Notebook: a nanobody against a bacterial DUF4160 domain-containing protein

The target is a DUF4160 domain-containing protein from Bacteria, and the binder is a nanobody of 126 residues. All poses and all verdicts on binding here come from predicted structures; nothing has been measured. Residues are numbered straight along each chain as shown.

Target: MPTILRKNGFRFFFYSREGAEPPHIHVIGRGGEMKIWLDPIEIAAVYRLVAKDQREVLRITKENVRLLLNSWKDWHESDSEEN
Starting nanobody: QVQLVESGGGLVQAGGSLRLSCAASGRAVSELSMGWFRQAQGKEREFVATISAVGGSTYYTNSVKGRFTISRDDATNTVYLQMNSLKPEDTAIYYCAANGESHFALSPDEEDYDYWGQGTQVTVSS

Modelled complex:
């Protein structure tokens, strides 16, 4: 599972083969975890993060959405031709 | 530190059923994403089933869908694999595995699992 980004005590990463699900990112830090859909950006799940930390994770996610989506496509192999 | 011990393997006739158990210690199974893998003689180890720590979501390889069920009992700290309608092709060593990092993981990839049991043999005769 590659780390895509580390910021402010949070690690943003994918599992290599959660490909049946829409684009998302796992975020671990400060004693908790978030799962966030990337298109559109929406919280999927939260574990032990206070509201301040959730807002910070969302801000970082929004600021880096192009990086995260491109990394998702690279990891989960996207068809460069429409099929 | 997590220790996993599988049990419940054995010899069974095709069409039969078997339930495997994976007893965990060191951490609660409610905090672990758990999986079952299997390895037939002369083949690479392959994914069978996984259950996420939070939410209890499950994911199965296609060849076992509808026949196998992964479940979790938090009170006994045990994960189960109920195997029904067994086929000779299901003959393998079955391994229990755990991911202790993510509470939401549903990964079929063995490199995403940090802890492993020693395996239990399942042999399905024709």
């Amino acid at each position: 599972m590659p780390t895509i980004l580390r910021k402010n005590g949070f690690r943003f990463f994918f599992y290599s083969r959660e490909g049946a699900e829409p684009p998302h990112i796992h975020v671990i830090g400060r004693g908790g975890e978030m799962k966030i859909w990337l298109d559109p950006i929406e919280i999927a799940a939260v574990y032990r993060l206070v509201a301040k930390d959730q807002r910070e994770v969302l801000r970082i996610t929004k600021e880096n959405v192009r990086l995260l989506l491109n990394s998702w496509k690279d990891w989960h192999e996207s068809d460069s031709e429409e099929n | 530190q997590v220790q996993l011990v599988e049990s419940g393997g054995g010899l069974v006739q095709a069409g039969g059923s078997l339930r495997l158990s994976c007893a965990a210690s060191g951490r609660a199974v409610s905090e672990l994403s758990m999986g079952w893998f299997r390895q037939a003689q002369g083949k690479e180890r392959e994914f069978v089933a996984t259950i996420s720590a939070v939410g209890g979501s499950t994911y199965y390889t296609n060849s076992v869908k509808g026949r196998f069920t992964i479940s979790r009992d938090d009170a006994t700290n045990t994960v189960y694999l109920q195997m029904n309608s067994l086929k000779p092709e299901d003959t393998a060593i079955y391994y229990c595995a755990a991911n202790g990092e993510s509470h939401f993981a549903l990964s079929p990839d063995e490199e995403d699992y940090d802890y492993w049991g020693q395996g239990t043999q399942v042999t399905v005769s024709s």

In its computed pose the starting design leans on the target mostly through CDR3. The binder's Phe104 lies across a strand surface made by the target's Glu33, Met34, Lys35, Ala45, Val46 and Tyr47. His103 hydrogen-bonds to Glu33 and touches Tyr47, which Val54 of CDR2 also meets. Glu101 forms a salt bridge with the target's Arg11. Ser102, Ala105, Ser107 and Asp112 gather around the target's Tyr15, and Asn99 hydrogen-bonds to it. Leu106 makes a backbone hydrogen bond to Glu18, while Pro108 and Asp109 rest on Arg17. This design is the first incumbent.

Trial 1 makes F104R+S107G. The old Phe104 covers the strand patch, and the old Ser107 touches the target's Tyr15. The pair is predicted to bind worse, and the incumbent stays. Neither new residue settles into a reliable placement. A likely reason is that a charged arginine is a poor substitute for an aromatic ring on a partly nonpolar patch.

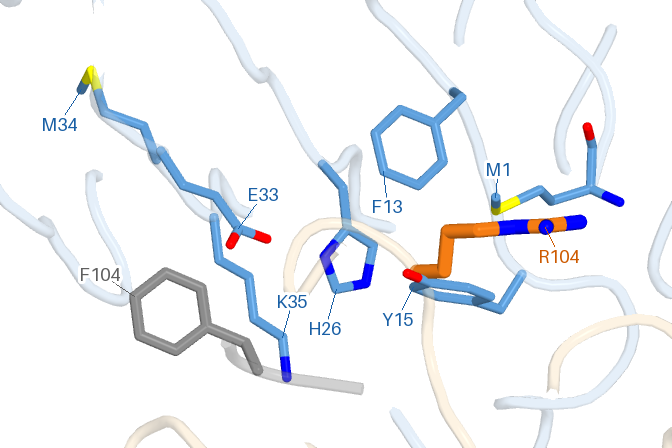
Close-up of F104R laid onto the earlier design's pose, old side chain gray, new one orange, and target residues Glu33, Met34 and Lys35 among those in blue. Each close-up shows one of several predicted models, with close polar atoms joined by dashes; only those that persist from model to model count as bonds in the text.

Trial 2 makes E101H+F104V. Glu101 holds the salt bridge with the target's Arg11; Phe104 is again the residue on the strand patch. The double mutant is predicted to bind worse and is dropped. The model gives no trustworthy position for either side chain. Valine is nonpolar but much smaller than phenylalanine, so lost coverage may contribute, though the two mutations cannot be separated.

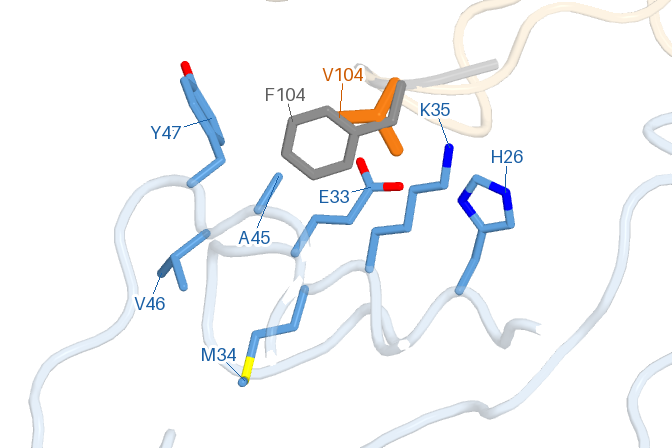
Close-up of F104V laid onto the earlier design's pose, with target residues including Glu33, Ala45, Val46 and Tyr47.

Trial 3 makes V54W+F104S. Val54, in CDR2, touches the target's Tyr47, a residue that Phe104 also reaches. This version too is predicted to bind worse than the incumbent, which is kept. The new contacts cannot be read with confidence. Serine is small and polar, which probably suits the patch under position 104 badly; what the tryptophan does alone stays unknown.

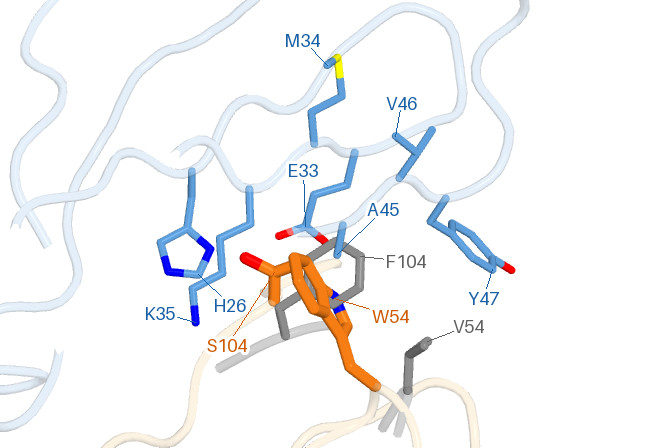
Close-up of V54W and F104S laid onto the earlier design's pose, with target residues including Glu33, Ala45, Val46 and Tyr47.

Trial 4 makes S107K+P108L, two neighbors in CDR3. Ser107 touches the target's Tyr15 and Pro108 rests on its Arg17. The result is predicted to bind worse, so neither mutation is carried forward. The replacements have no dependable pose. One possible cause is the lysine, whose positive charge arrives close to the target's Arg17.

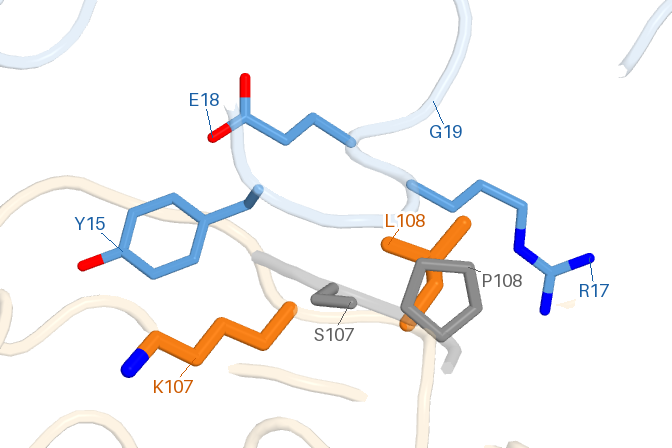
Close-up of S107K and P108L, with target residues Tyr15, Arg17, Glu18 and Gly19.

Trial 5 makes H103Y+P108E. His103 hydrogen-bonds to the target's Glu33, through its backbone among other contacts, and touches Tyr47; Pro108 only rests on Arg17. The pair is predicted to bind better and becomes the incumbent. Tyr103 keeps the backbone hydrogen bond to Glu33 and the contact with Tyr47. Glu108 forms a salt bridge with Arg17, shares a backbone-to-backbone hydrogen bond with it, and hydrogen-bonds to the backbone of Gly19. Opposite charges at Arg17 offer a plausible reason, but the share due to Tyr103 is not isolated.

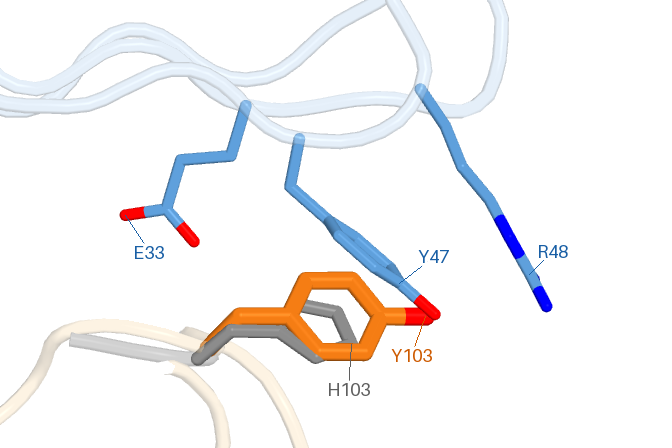
Close-up of H103Y, with target residues Glu33, Tyr47 and Arg48.

Trial 6 makes D109Q+D112W. In the incumbent, Asp109 now has a salt bridge with the target's Arg17, and Asp112 touches Tyr15. The change is predicted to bind worse; the incumbent stands. Gln109 hydrogen-bonds to Ser16 instead, and Trp112 moves to Met1. Phe104 gains a backbone hydrogen bond to Glu33 but loses Lys35, while Tyr59 loses Gly19 and Asn99 loses its hydrogen bond to Tyr15. Glutamine has no charge to offer Arg17, which may be part of the cost.

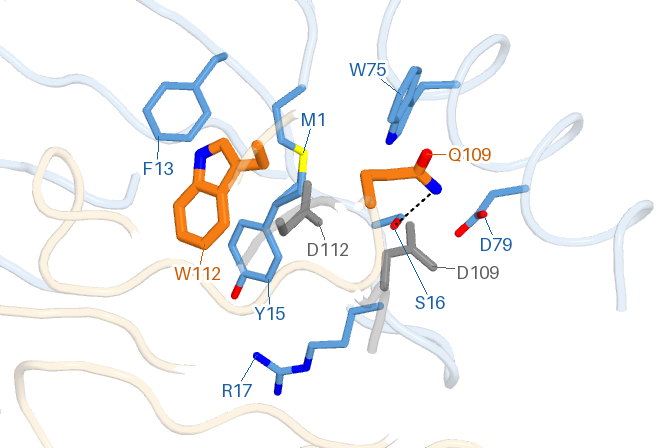
Close-up of D109Q and D112W, with target residues including Met1, Tyr15, Ser16 and Arg17.

Trial 7 makes Y59N+A105V. Tyr59, in CDR2, touches the target's Gly19, and Ala105, in CDR3, touches Tyr15. This one is predicted to bind much worse, and both mutations are set aside. Neither residue is placed with confidence. Valine is bulkier than alanine, and there may be little room for it, but the pair leaves the cause open.

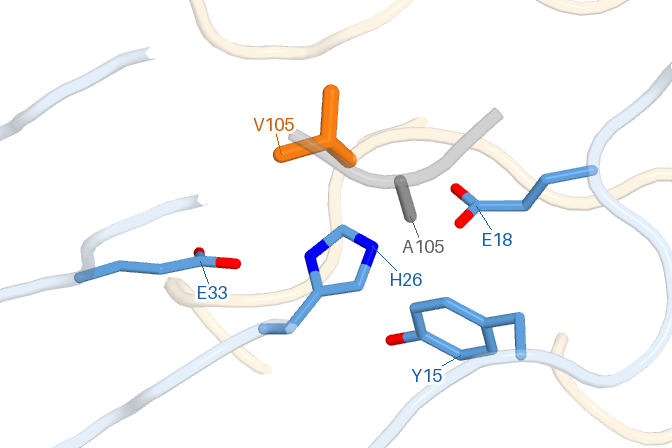
Close-up of A105V laid onto the earlier design's pose, with target residues Tyr15, Glu18, His26 and Glu33.

Trial 8 makes A105T+D112V. Both old residues, Ala105 and Asp112, touch the target's Tyr15. Again the design is predicted to bind much worse, and the incumbent is unchanged. No firm new contacts emerge. Threonine, like valine, is larger than alanine, so crowding at 105 is a reasonable suspicion, not a demonstrated cause.

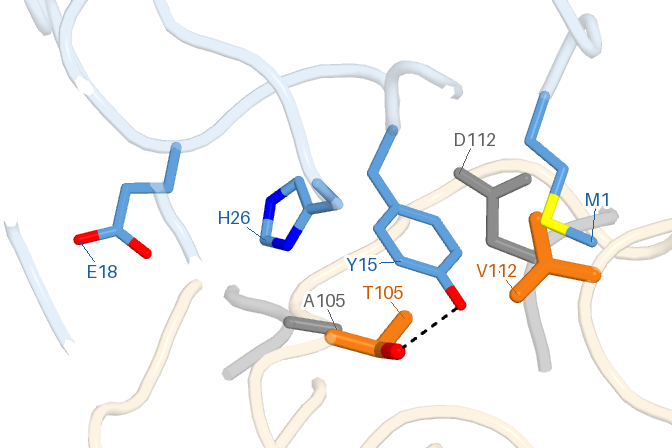
Close-up of A105T and D112V, with target residues Met1, Tyr15, Glu18 and His26.

Trial 9 makes E101R alone. Glu101 pairs with the target's Arg11 in a salt bridge. The mutant is predicted to bind much worse and is not kept. The arginine finds no reliable pose. Here the effect belongs to one mutation, and like charges facing each other at Arg11 are the likely explanation.

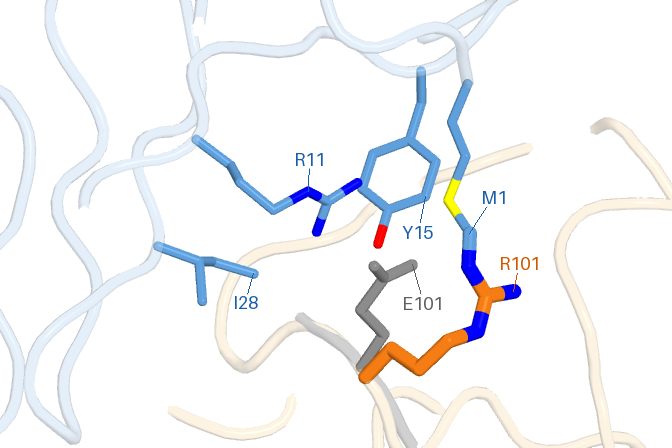
Close-up of E101R, with target residues Met1, Arg11, Tyr15 and Ile28.

Trial 10 makes S107T alone. Ser107 touches the target's Tyr15. The mutant is predicted to bind better, and Thr107 joins the incumbent. It still touches Tyr15. Threonine keeps the hydroxyl and adds a methyl group, which perhaps covers the tyrosine a little more fully.

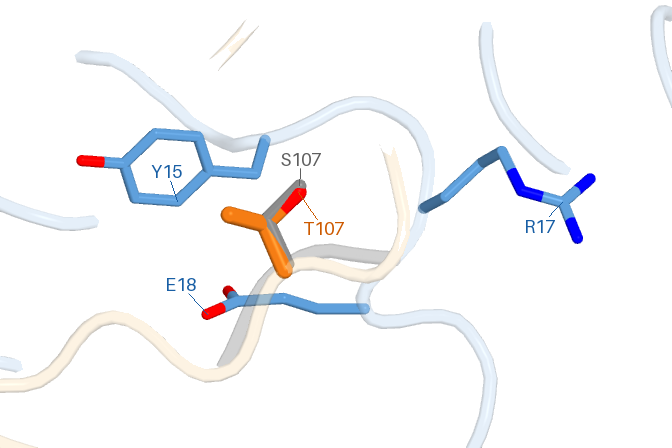
Close-up of S107T, with target residues Tyr15, Arg17 and Glu18.

Trial 11 makes V29L+S52T, one mutation in CDR1 and one in CDR2. Neither old residue has a lasting contact with the target. The pair is predicted to bind better, and both mutations are carried forward. The new residues have no steady target contact either, so the contacts do not explain the gain.

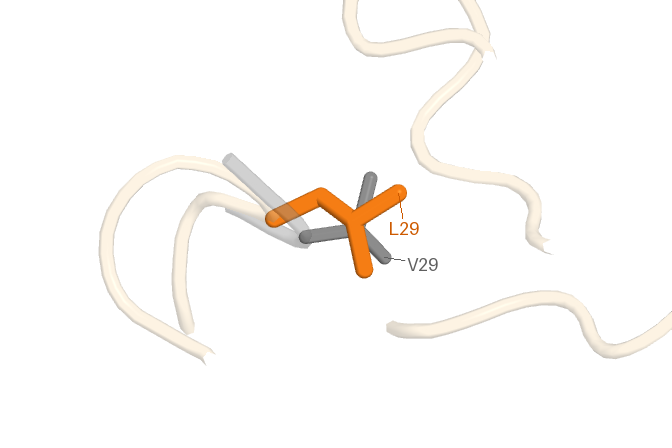
Close-up of V29L, with no target residue close enough to be drawn.

Trial 12 makes Y59L+D109W. Tyr59 touches the target's Gly19 and Asp109 lies against Arg17. The design is predicted to bind much worse, leaving the incumbent in place. Leu59 keeps only a marginal contact with Gly19. Trp109 touches Ser16 and Arg17, yet Leu106 loses its backbone hydrogen bond to Glu18 and Glu108 its backbone-to-backbone one with Arg17. A large side chain at 109 may disturb the loop around it.

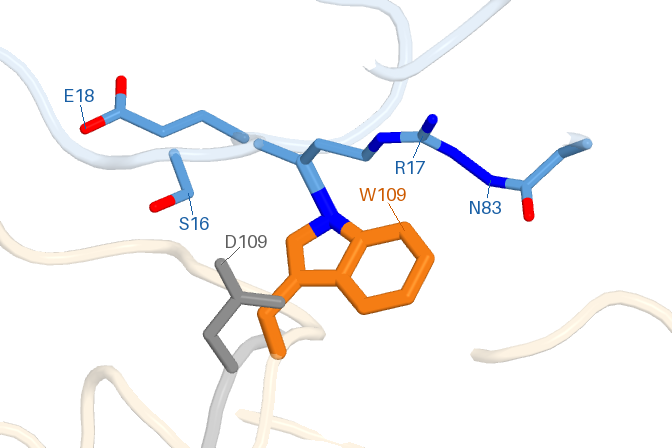
Close-up of D109W, with target residues Ser16, Arg17, Glu18 and Asn83.

Trial 13 makes F104Y alone. Phe104 still spans the target's Glu33, Met34, Lys35, Ala45, Val46 and Tyr47. This mutant is predicted to bind much worse and is discarded. Tyr104 has no confident placement. Since tyrosine keeps the ring, the added hydroxyl is the probable problem: it brings polarity and a little extra size.

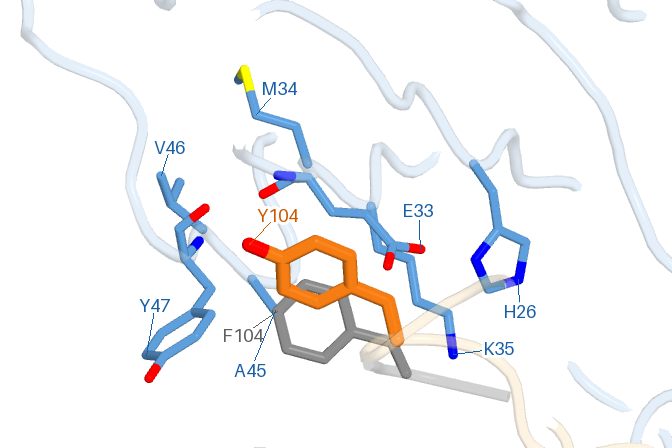
Close-up of F104Y laid onto the earlier design's pose, with target residues including Glu33, Lys35, Ala45, Val46 and Tyr47.

Trial 14 makes Y103Q+L106R. Tyr103 has its backbone hydrogen bond to the target's Glu33 and its contact with Tyr47; Leu106 has a backbone hydrogen bond to Glu18. The pair is predicted to bind worse and goes no further. Gln103 keeps both of the old contacts. Arg106 gains a salt bridge with Glu21 but gives up the bond to Glu18. Evidently the new charge pair does not pay for whatever is lost.

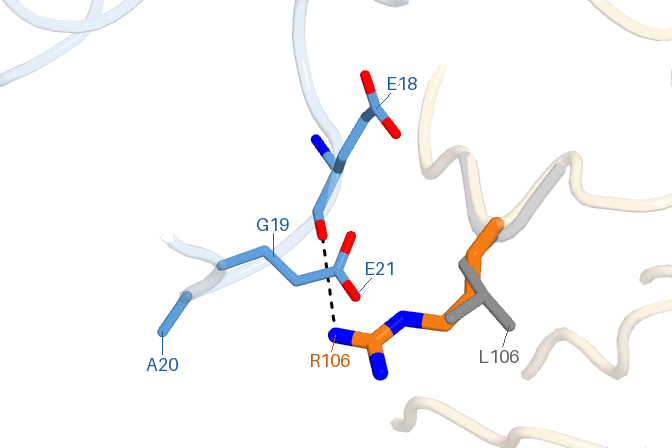
Close-up of L106R, with target residues Glu18, Gly19, Ala20 and Glu21.

Trial 15 makes F104H+L106K. Phe104 covers the strand patch, and Leu106 reaches Glu18 through its backbone. The outcome is predicted to be much worse binding, so the incumbent remains. Both new side chains lack a clear pose. Histidine is aromatic but more polar than phenylalanine, which may count against it here.

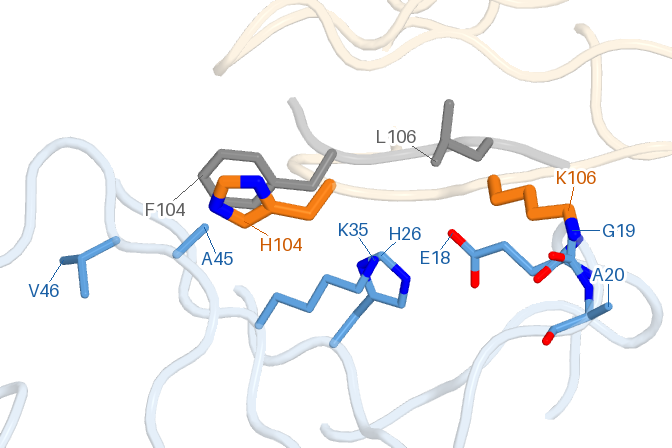
Close-up of F104H and L106K laid onto the earlier design's pose, with target residues including Glu18, Lys35, Ala45 and Val46.

Trial 16 makes Y59N+Y103F. Tyr59 touches the target's Gly19; Tyr103 hydrogen-bonds to Glu33 through its backbone and touches Tyr47. The pair is predicted to bind better and becomes the incumbent. Asn59 has only slight contact with Glu18 and Gly19, while Phe103 keeps both contacts of the old tyrosine. The hydroxyl at 103 therefore seems dispensable, though the source of the gain is not isolated.

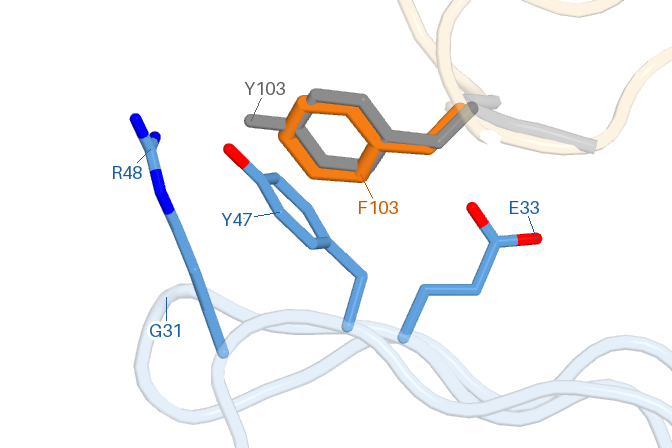
Close-up of Y103F, with target residues Gly31, Glu33, Tyr47 and Arg48.

Trial 17 makes F103L+A105Y. Phe103 meets the target's Glu33 and Tyr47, and Ala105 touches Tyr15. The double mutant is predicted to bind much worse and is rejected. Neither residue is placed reliably. Leucine gives up the aromatic ring and tyrosine is far larger than alanine; either could be responsible.

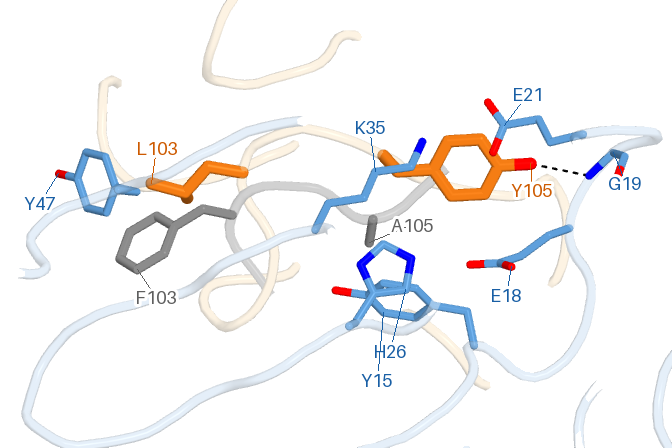
Close-up of F103L and A105Y, with target residues including Tyr15, Glu18, Lys35 and Tyr47.

The best design is therefore the incumbent from trial 16. It carries V29L, S52T, Y59N, H103F, S107T and P108E relative to the start, and is predicted to bind much better than the starting design, with a confidently modelled interface.

Final nanobody: QVQLVESGGGLVQAGGSLRLSCAASGRALSELSMGWFRQAQGKEREFVATITAVGGSTNYTNSVKGRFTISRDDATNTVYLQMNSLKPEDTAIYYCAANGESFFALTEDEEDYDYWGQGTQVTVSS

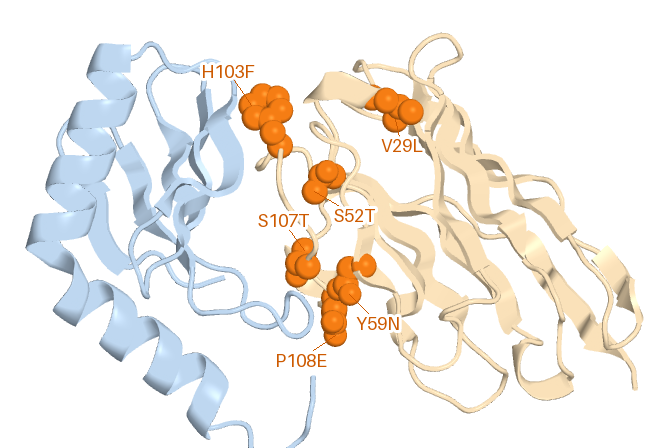
The whole final complex, target pale blue and binder pale orange, with the side chains that differ from the start as orange spheres.

What this target wants, as far as the predictions go, is a CDR3 with a distinct job at each position. Position 104 favors phenylalanine on the patch around Ala45, Val46 and Tyr47: arginine, valine, serine, tyrosine and histidine all do worse there, and tyrosine does so as a lone mutation. Position 103, beside Tyr47, appears to favor an aromatic side chain, with tyrosine and phenylalanine in the improved designs and glutamine and leucine in losing ones, always alongside another mutation. Position 101 favors a negative charge facing Arg11, and arginine there is best avoided. Near Arg17, a glutamate at 108 and an aspartate at 109 look well suited, though no trial tests either alone. Around Tyr15, threonine at 107 is favored over serine. Keeping alanine at 105 and aspartate at 112 is the cautious choice, because every replacement tried loses, but only in pairs. The same doubt covers Leu106, where arginine and lysine both fail in company, and Val54, tried only once as tryptophan. Finally, V29L+S52T shows that a predicted gain can come from positions with no steady contact with the target, for reasons the contacts leave unexplained.